Student: How can a small helical binder grip a surface of strands and loops where greasy side chains lie among charges and exposed backbone groups? The target is a DUF1830 domain-containing protein from Cyanophyceae.

Target sequence: MEISVLPLVANHATTGLCYYQNATSQVQLLRIRQTLEKVIFPGDRILFHAAPEDTLDIYSSTPTGFMQIDRIACSQLQVIES

Starting minibinder: QSLERLVERMARAGGSRISREELRDKLRRLRRYVREGNRSRAEVEALAREVGRMAGAPQFAPEILAYLLQ

Tutor: It has to cover nonpolar surface without stranding polar groups away from water. All structures and binding effects here are computational predictions, with no experimental measurements behind them. Each step swaps binder residues and is compared with the reference, the best design so far.

Student: Take p.Lys26Leu, in helix 2. The lysine hydrogen-bonds to the backbone of target Val39 and rests on target Phe41.

Tutor: That is predicted to boost binding and becomes the reference. Leucine loses the hydrogen bond but lies against both residues, so this patch probably suits a nonpolar side chain.

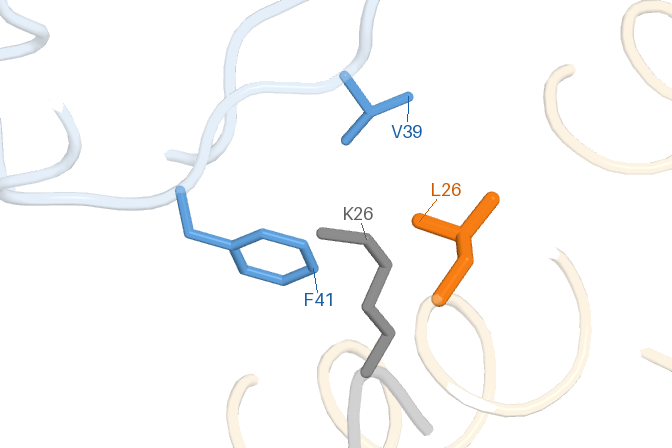
The swap p.Lys26Leu, old side chain gray and new orange, with target Val39 and Phe41 in blue. Each close-up shows one of several predicted models, with close polar atoms joined by dashes; the text follows the consensus of the predictions, so the two can differ.

Student: What about p.Arg29Trp with p.Tyr33His, along that helix? The arginine forms salt bridges with target Glu2 and Asp44; the tyrosine hydrogen-bonds to target Gln26, Ser61 and the Val27 backbone.

Tutor: The pair is computed to be strongly unfavorable, leaving no reliable placement. Losing those polar links may be why.

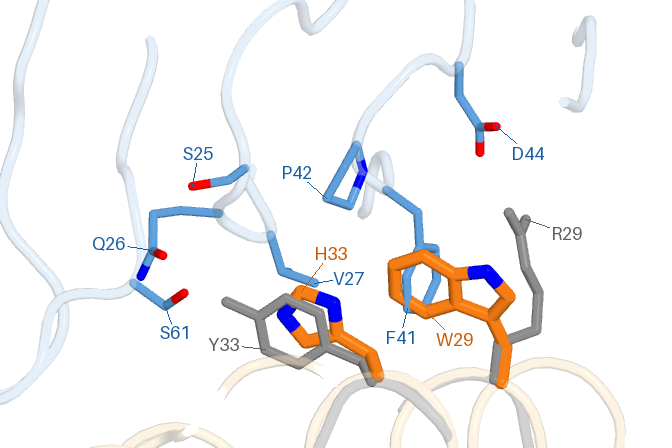
Here are p.Tyr33His and p.Arg29Trp with target Gln26, Val27, Phe41 and Asp44.

Student: And p.Arg29Asn, p.Leu30Phe, p.Ala42His and p.Glu50Ser? Besides the arginine's bridges, leucine touches target Val27 and Phe41, alanine grazes target Pro63, and glutamate meets target Phe66.

Tutor: This variant is far less likely to bind, by the model. Its position is uncertain, and no single swap can be blamed.

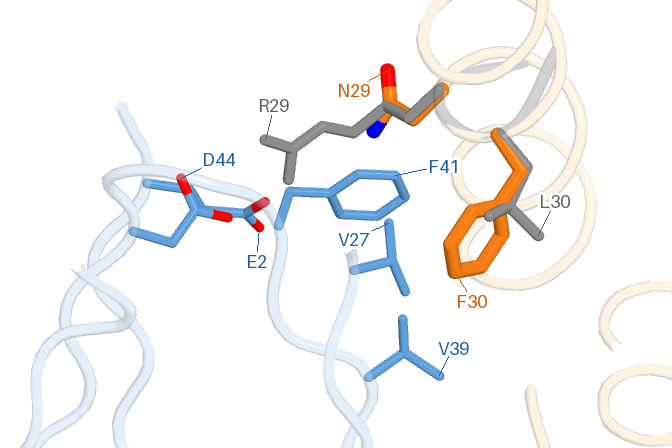
The swaps p.Arg29Asn and p.Leu30Phe with target Val27, Phe41 and Asp44.

Student: In helix 3, p.Ala46Ser and p.Leu47Phe replace residues touching target Gly65 and Phe66, respectively.

Tutor: Predicted binding is about unchanged, so the reference stays. Phenylalanine reaches target Val27, Ser61 and Phe66, while serine only brushes the surface. Contacts lost elsewhere may offset the gain.

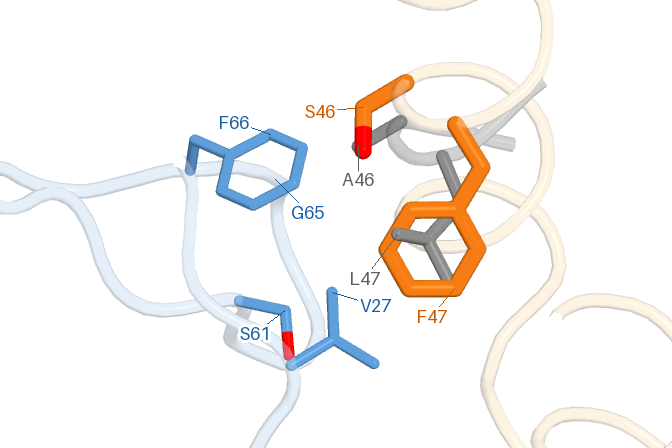
Target Val27, Ser61, Gly65 and Phe66 around p.Leu47Phe and p.Ala46Ser.

Student: Consider p.Leu30Val, p.Ala42Val, p.Glu43Lys and p.Glu50Gln. Binder Glu43 hydrogen-bonds to target Gln26 and Ser61; the others meet target Val27, Phe41, Pro63 and Phe66.

Tutor: These are predicted to diminish binding sharply. Lysine keeps the bond to target Ser61 and glutamine gains backbone bonds, but valine at 30 loses target Val27 and lysine loses target Gln26. Those losses may matter more.

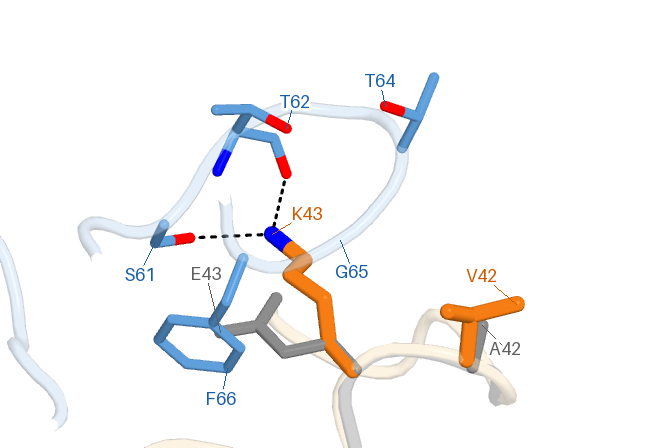
The swaps p.Glu43Lys and p.Ala42Val with target Ser61, Thr62, Thr64 and Gly65.

Student: What of p.Glu22Met, p.Leu30Asn, p.Tyr33Leu and p.Glu50Leu? Binder Glu22 has no steady partner, Leu30 and Tyr33 cover target Val27 and Phe41, and binder Glu50 meets target Phe66.

Tutor: The set is computed to be very unfavorable, with no dependable complex. Plausibly, asparagine is too polar for that patch, and leucine cannot supply tyrosine's hydrogen bonds.

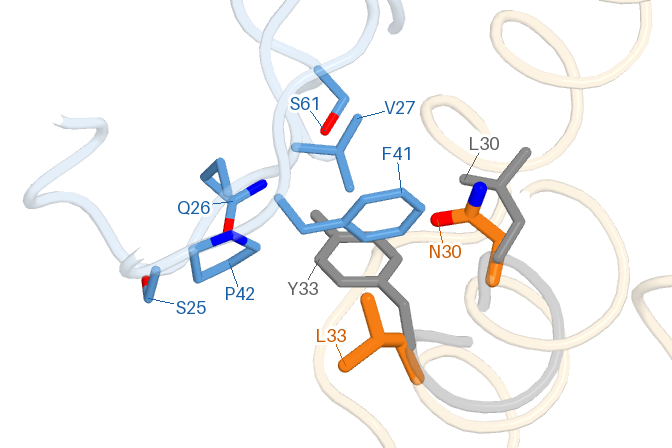
Target Gln26, Val27 and Phe41 with p.Tyr33Leu and p.Leu30Asn.

Student: How does p.Ser40Pro fare? This loop serine just brushes target Pro63.

Tutor: It is computed to be neutral and isn't kept. Proline sits more fully against target Pro63, apparently to little effect.

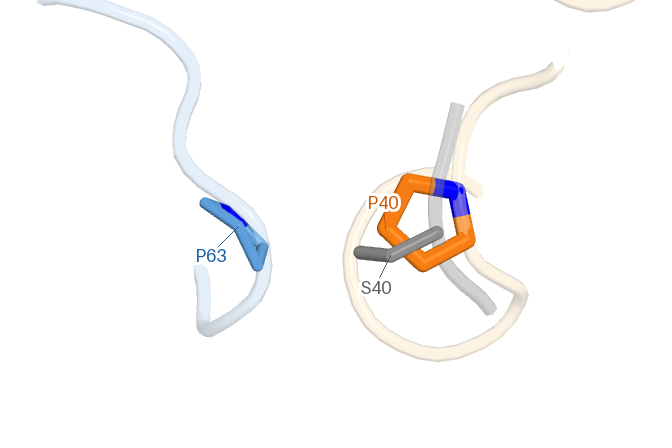
The swap p.Ser40Pro beside target Pro63.

Student: And p.Glu50Val, where glutamate leans on target Phe66?

Tutor: It is about as likely to bind, by the model, so the reference stands. Valine adds target Leu29, and the acid seems dispensable.

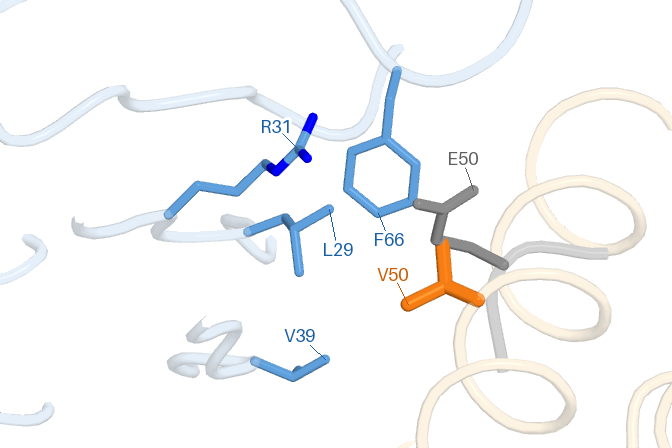
Target Leu29, Arg31, Val39 and Phe66 around p.Glu50Val.

Student: Next come p.Arg29Ile, p.Tyr33Gln, p.Glu43Phe and p.Arg53Asn. The arginines pair with target Glu2, Asp44 and Glu37; the others hydrogen-bond to target Gln26 and Ser61.

Tutor: They are predicted to diminish binding greatly. The binder sits differently, with isoleucine and glutamine on target Val39 and phenylalanine on target Phe41. The old polar links probably helped set its orientation.

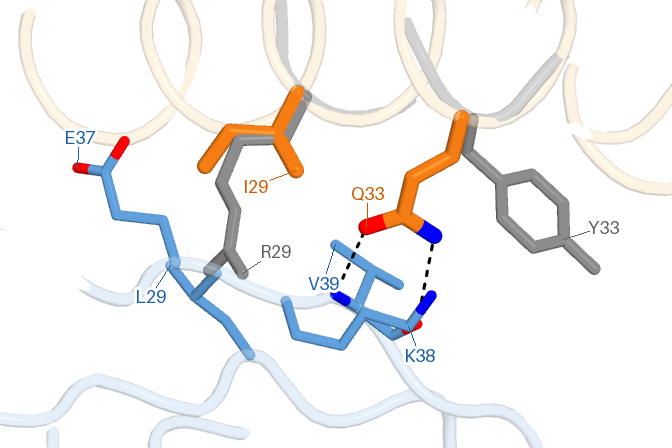
The swaps p.Tyr33Gln and p.Arg29Ile with target Glu37, Lys38 and Val39.

Student: What about p.Glu22Leu, p.Tyr33Ile, p.Ala46Asp and p.Arg53Gln? The glutamate has no steady contact; the others touch target Gln26, Gly65 and Glu37, respectively.

Tutor: By the model, this design is much less likely to bind. No convincing arrangement emerges, perhaps because tyrosine's bonds and a salt bridge vanish together.

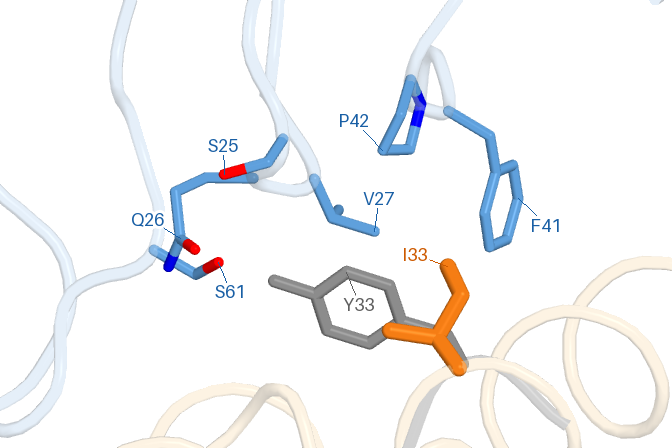
Here is p.Tyr33Ile with target Gln26, Val27 and Pro42.

Student: Then p.Glu22Tyr with p.Leu30Lys? Only the leucine has steady partners, target Val27 and Phe41.

Tutor: This step is computed to be highly unfavorable, and the binder finds no clear seat. Burying a charge on that greasy patch is a likely cause, though it isn't isolated.

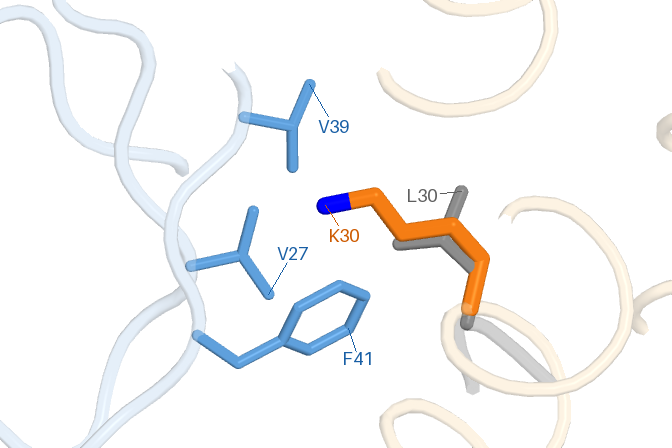
Target Val27, Val39 and Phe41 with p.Leu30Lys.

Student: Take p.Arg29Ile, p.Tyr33Ile, p.Arg39Gln and p.Met54Tyr. Binder Arg29 pairs with target acids, binder Tyr33 and Arg39 bond to target Gln26, and methionine covers target Leu29 and Val39.

Tutor: Together they are predicted to diminish binding severely. The binder reorients, and its Tyr54 takes over the old tyrosine's site at target Gln26 and Val27. Filling that site is apparently not enough.

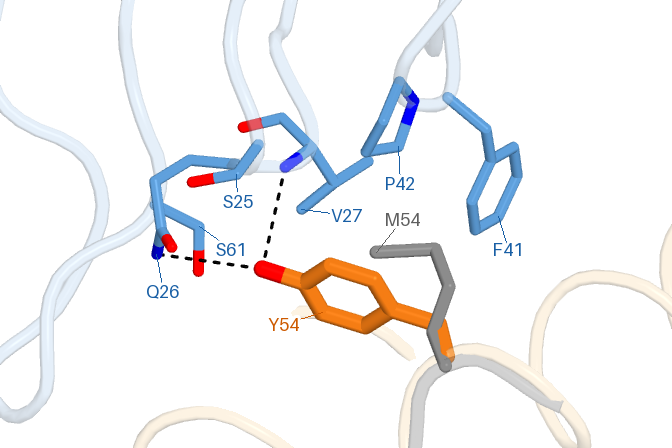
The swap p.Met54Tyr with target Gln26, Val27, Phe41 and Pro42.

Student: And p.Arg28Val, p.Ala46Ser, p.Glu50Val and p.Met54Ile? Arginine has no steady partner; on the target, alanine touches Gly65, glutamate Phe66, and methionine Leu29 and Val39.

Tutor: The combination is computed to be favorable and becomes the reference. Binder Val50 covers target Leu29 and Phe66, isoleucine meets target Glu37, serine skims the surface, and binder Val28 lacks steady contact. Since p.Glu50Val alone was neutral, the contacts don't readily explain the gain.

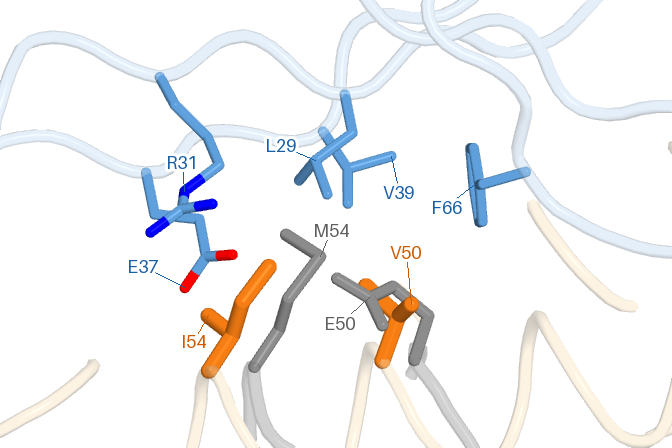
Target Leu29, Glu37 and Phe66 around p.Met54Ile and p.Glu50Val.

Student: What about p.Ser40Pro with p.Leu47Phe? Serine now bonds to the backbone of target Pro63, and leucine touches target Phe66.

Tutor: This design is more likely to bind, by the model, and both swaps carry forward. Proline rests on target Pro63, and phenylalanine spans target Val27, Ser61 and Phe66. Both appeared in neutral steps, so their packing may add up or depend on the intervening swaps.

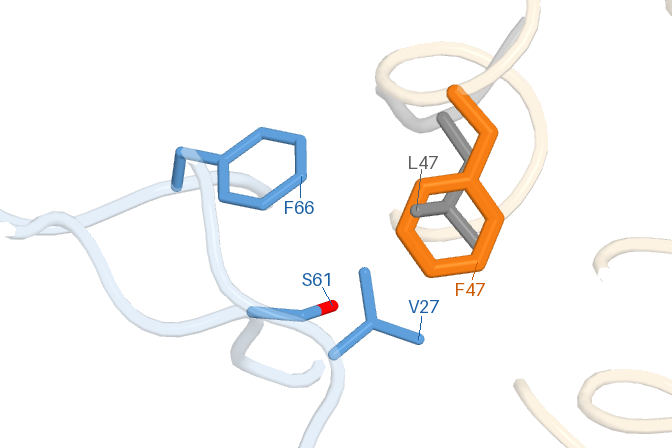
The swap p.Leu47Phe with target Val27, Ser61 and Phe66.

Student: And p.Ile18Leu, in a loop position without steady target contact?

Tutor: Predicted binding holds level, and it isn't kept. Leucine likewise seems too distant to matter.

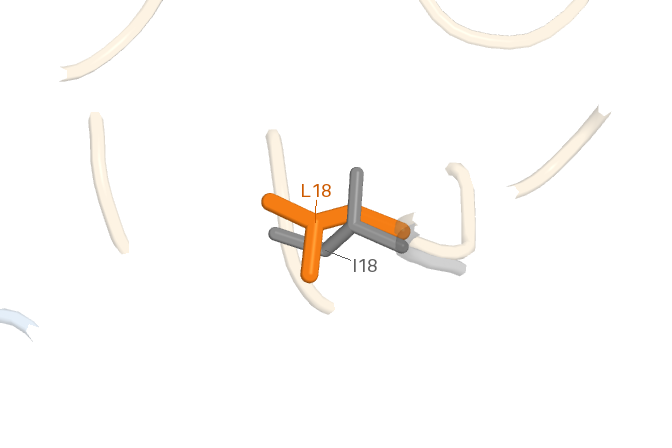
The swap p.Ile18Leu, with no target residue near enough to draw.

Student: Consider p.Leu26Tyr, p.Glu43Thr, p.Val50Ile and p.Arg53Val. Their respective target partners include Phe41, Ser61, Leu29 and Glu37.

Tutor: They are computed to be strongly unfavorable. Tyrosine and threonine bond to target backbone, and isoleucine packs as valine did. Losing the links to target Phe41, Ser61 and Glu37 probably outweighs that.

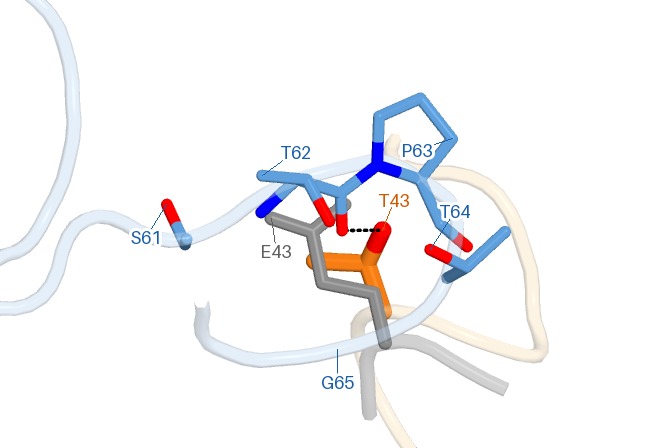
Target Ser61, Thr62 and Pro63 around p.Glu43Thr.

Student: How about p.Ala42Leu? Alanine grazes target Pro63 and Thr64.

Tutor: It is computed to be neutral, so alanine stays. Leucine rests on target Thr64, perhaps too peripheral a contact to help.

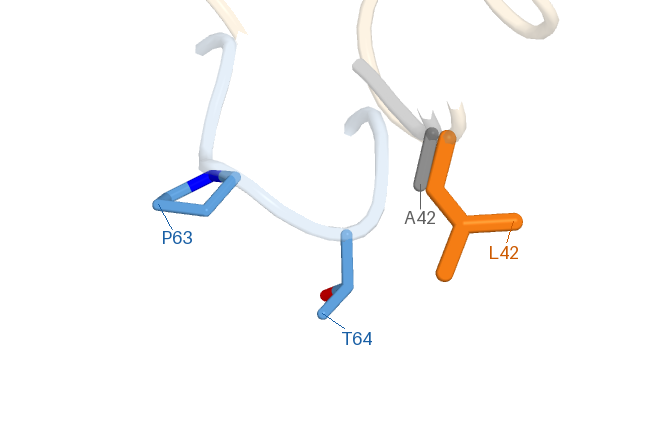
The swap p.Ala42Leu with target Pro63 and Thr64.

Student: And p.Tyr33Arg with p.Arg53Tyr? Tyrosine bonds to target Gln26 and the Val27 backbone; arginine pairs with target Glu37.

Tutor: The exchange is predicted to diminish binding steeply, leaving no trustworthy placement. Presumably the two side chains cannot trade jobs.

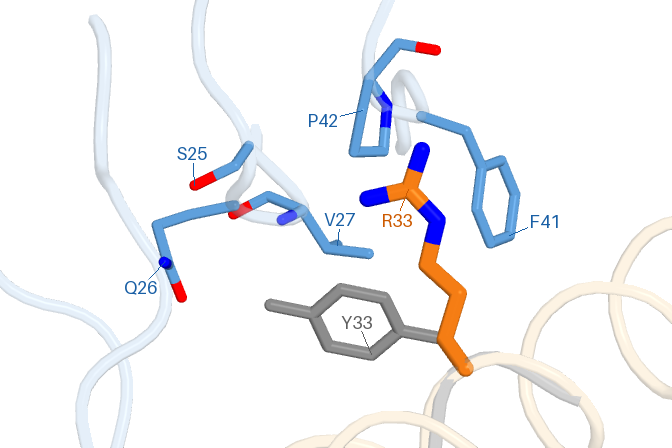
Here is p.Tyr33Arg with target Gln26, Val27 and Phe41.

Student: Which design comes out best?

Tutor: The one carrying p.Lys26Leu, p.Arg28Val, p.Ser40Pro, p.Ala46Ser, p.Leu47Phe, p.Glu50Val and p.Met54Ile. By the model, it is far more likely to bind than the start, and its interface is confidently predicted.

Final sequence: QSLERLVERMARAGGSRISREELRDLLVRLRRYVREGNRPRAEVESFARVVGRIAGAPQFAPEILAYLLQ

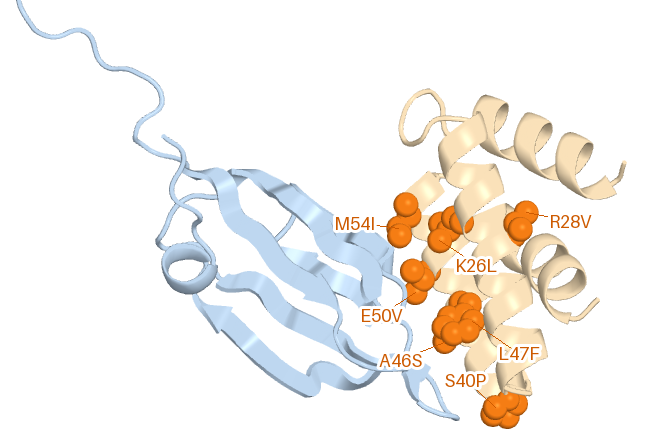
The final complex, target pale blue and binder pale orange, with side chains changed from the start as orange spheres.

Student: So what does this target want?

Tutor: The predictions favor a nonpolar center: binder Leu26 and Leu30 over target Phe41 and its neighboring valines, binder Phe47 and Val50 around target Phe66, and binder Pro40 against target Pro63.

Around it they favor matched polar partners: binder Tyr33 for target Gln26 and the Val27 backbone, binder Glu43 for target Ser61, and binder Arg29 and Arg53 for target Asp44 and Glu37. They argue against replacing those residues or putting a polar side chain at binder position 30, though that evidence comes entirely from combined swaps.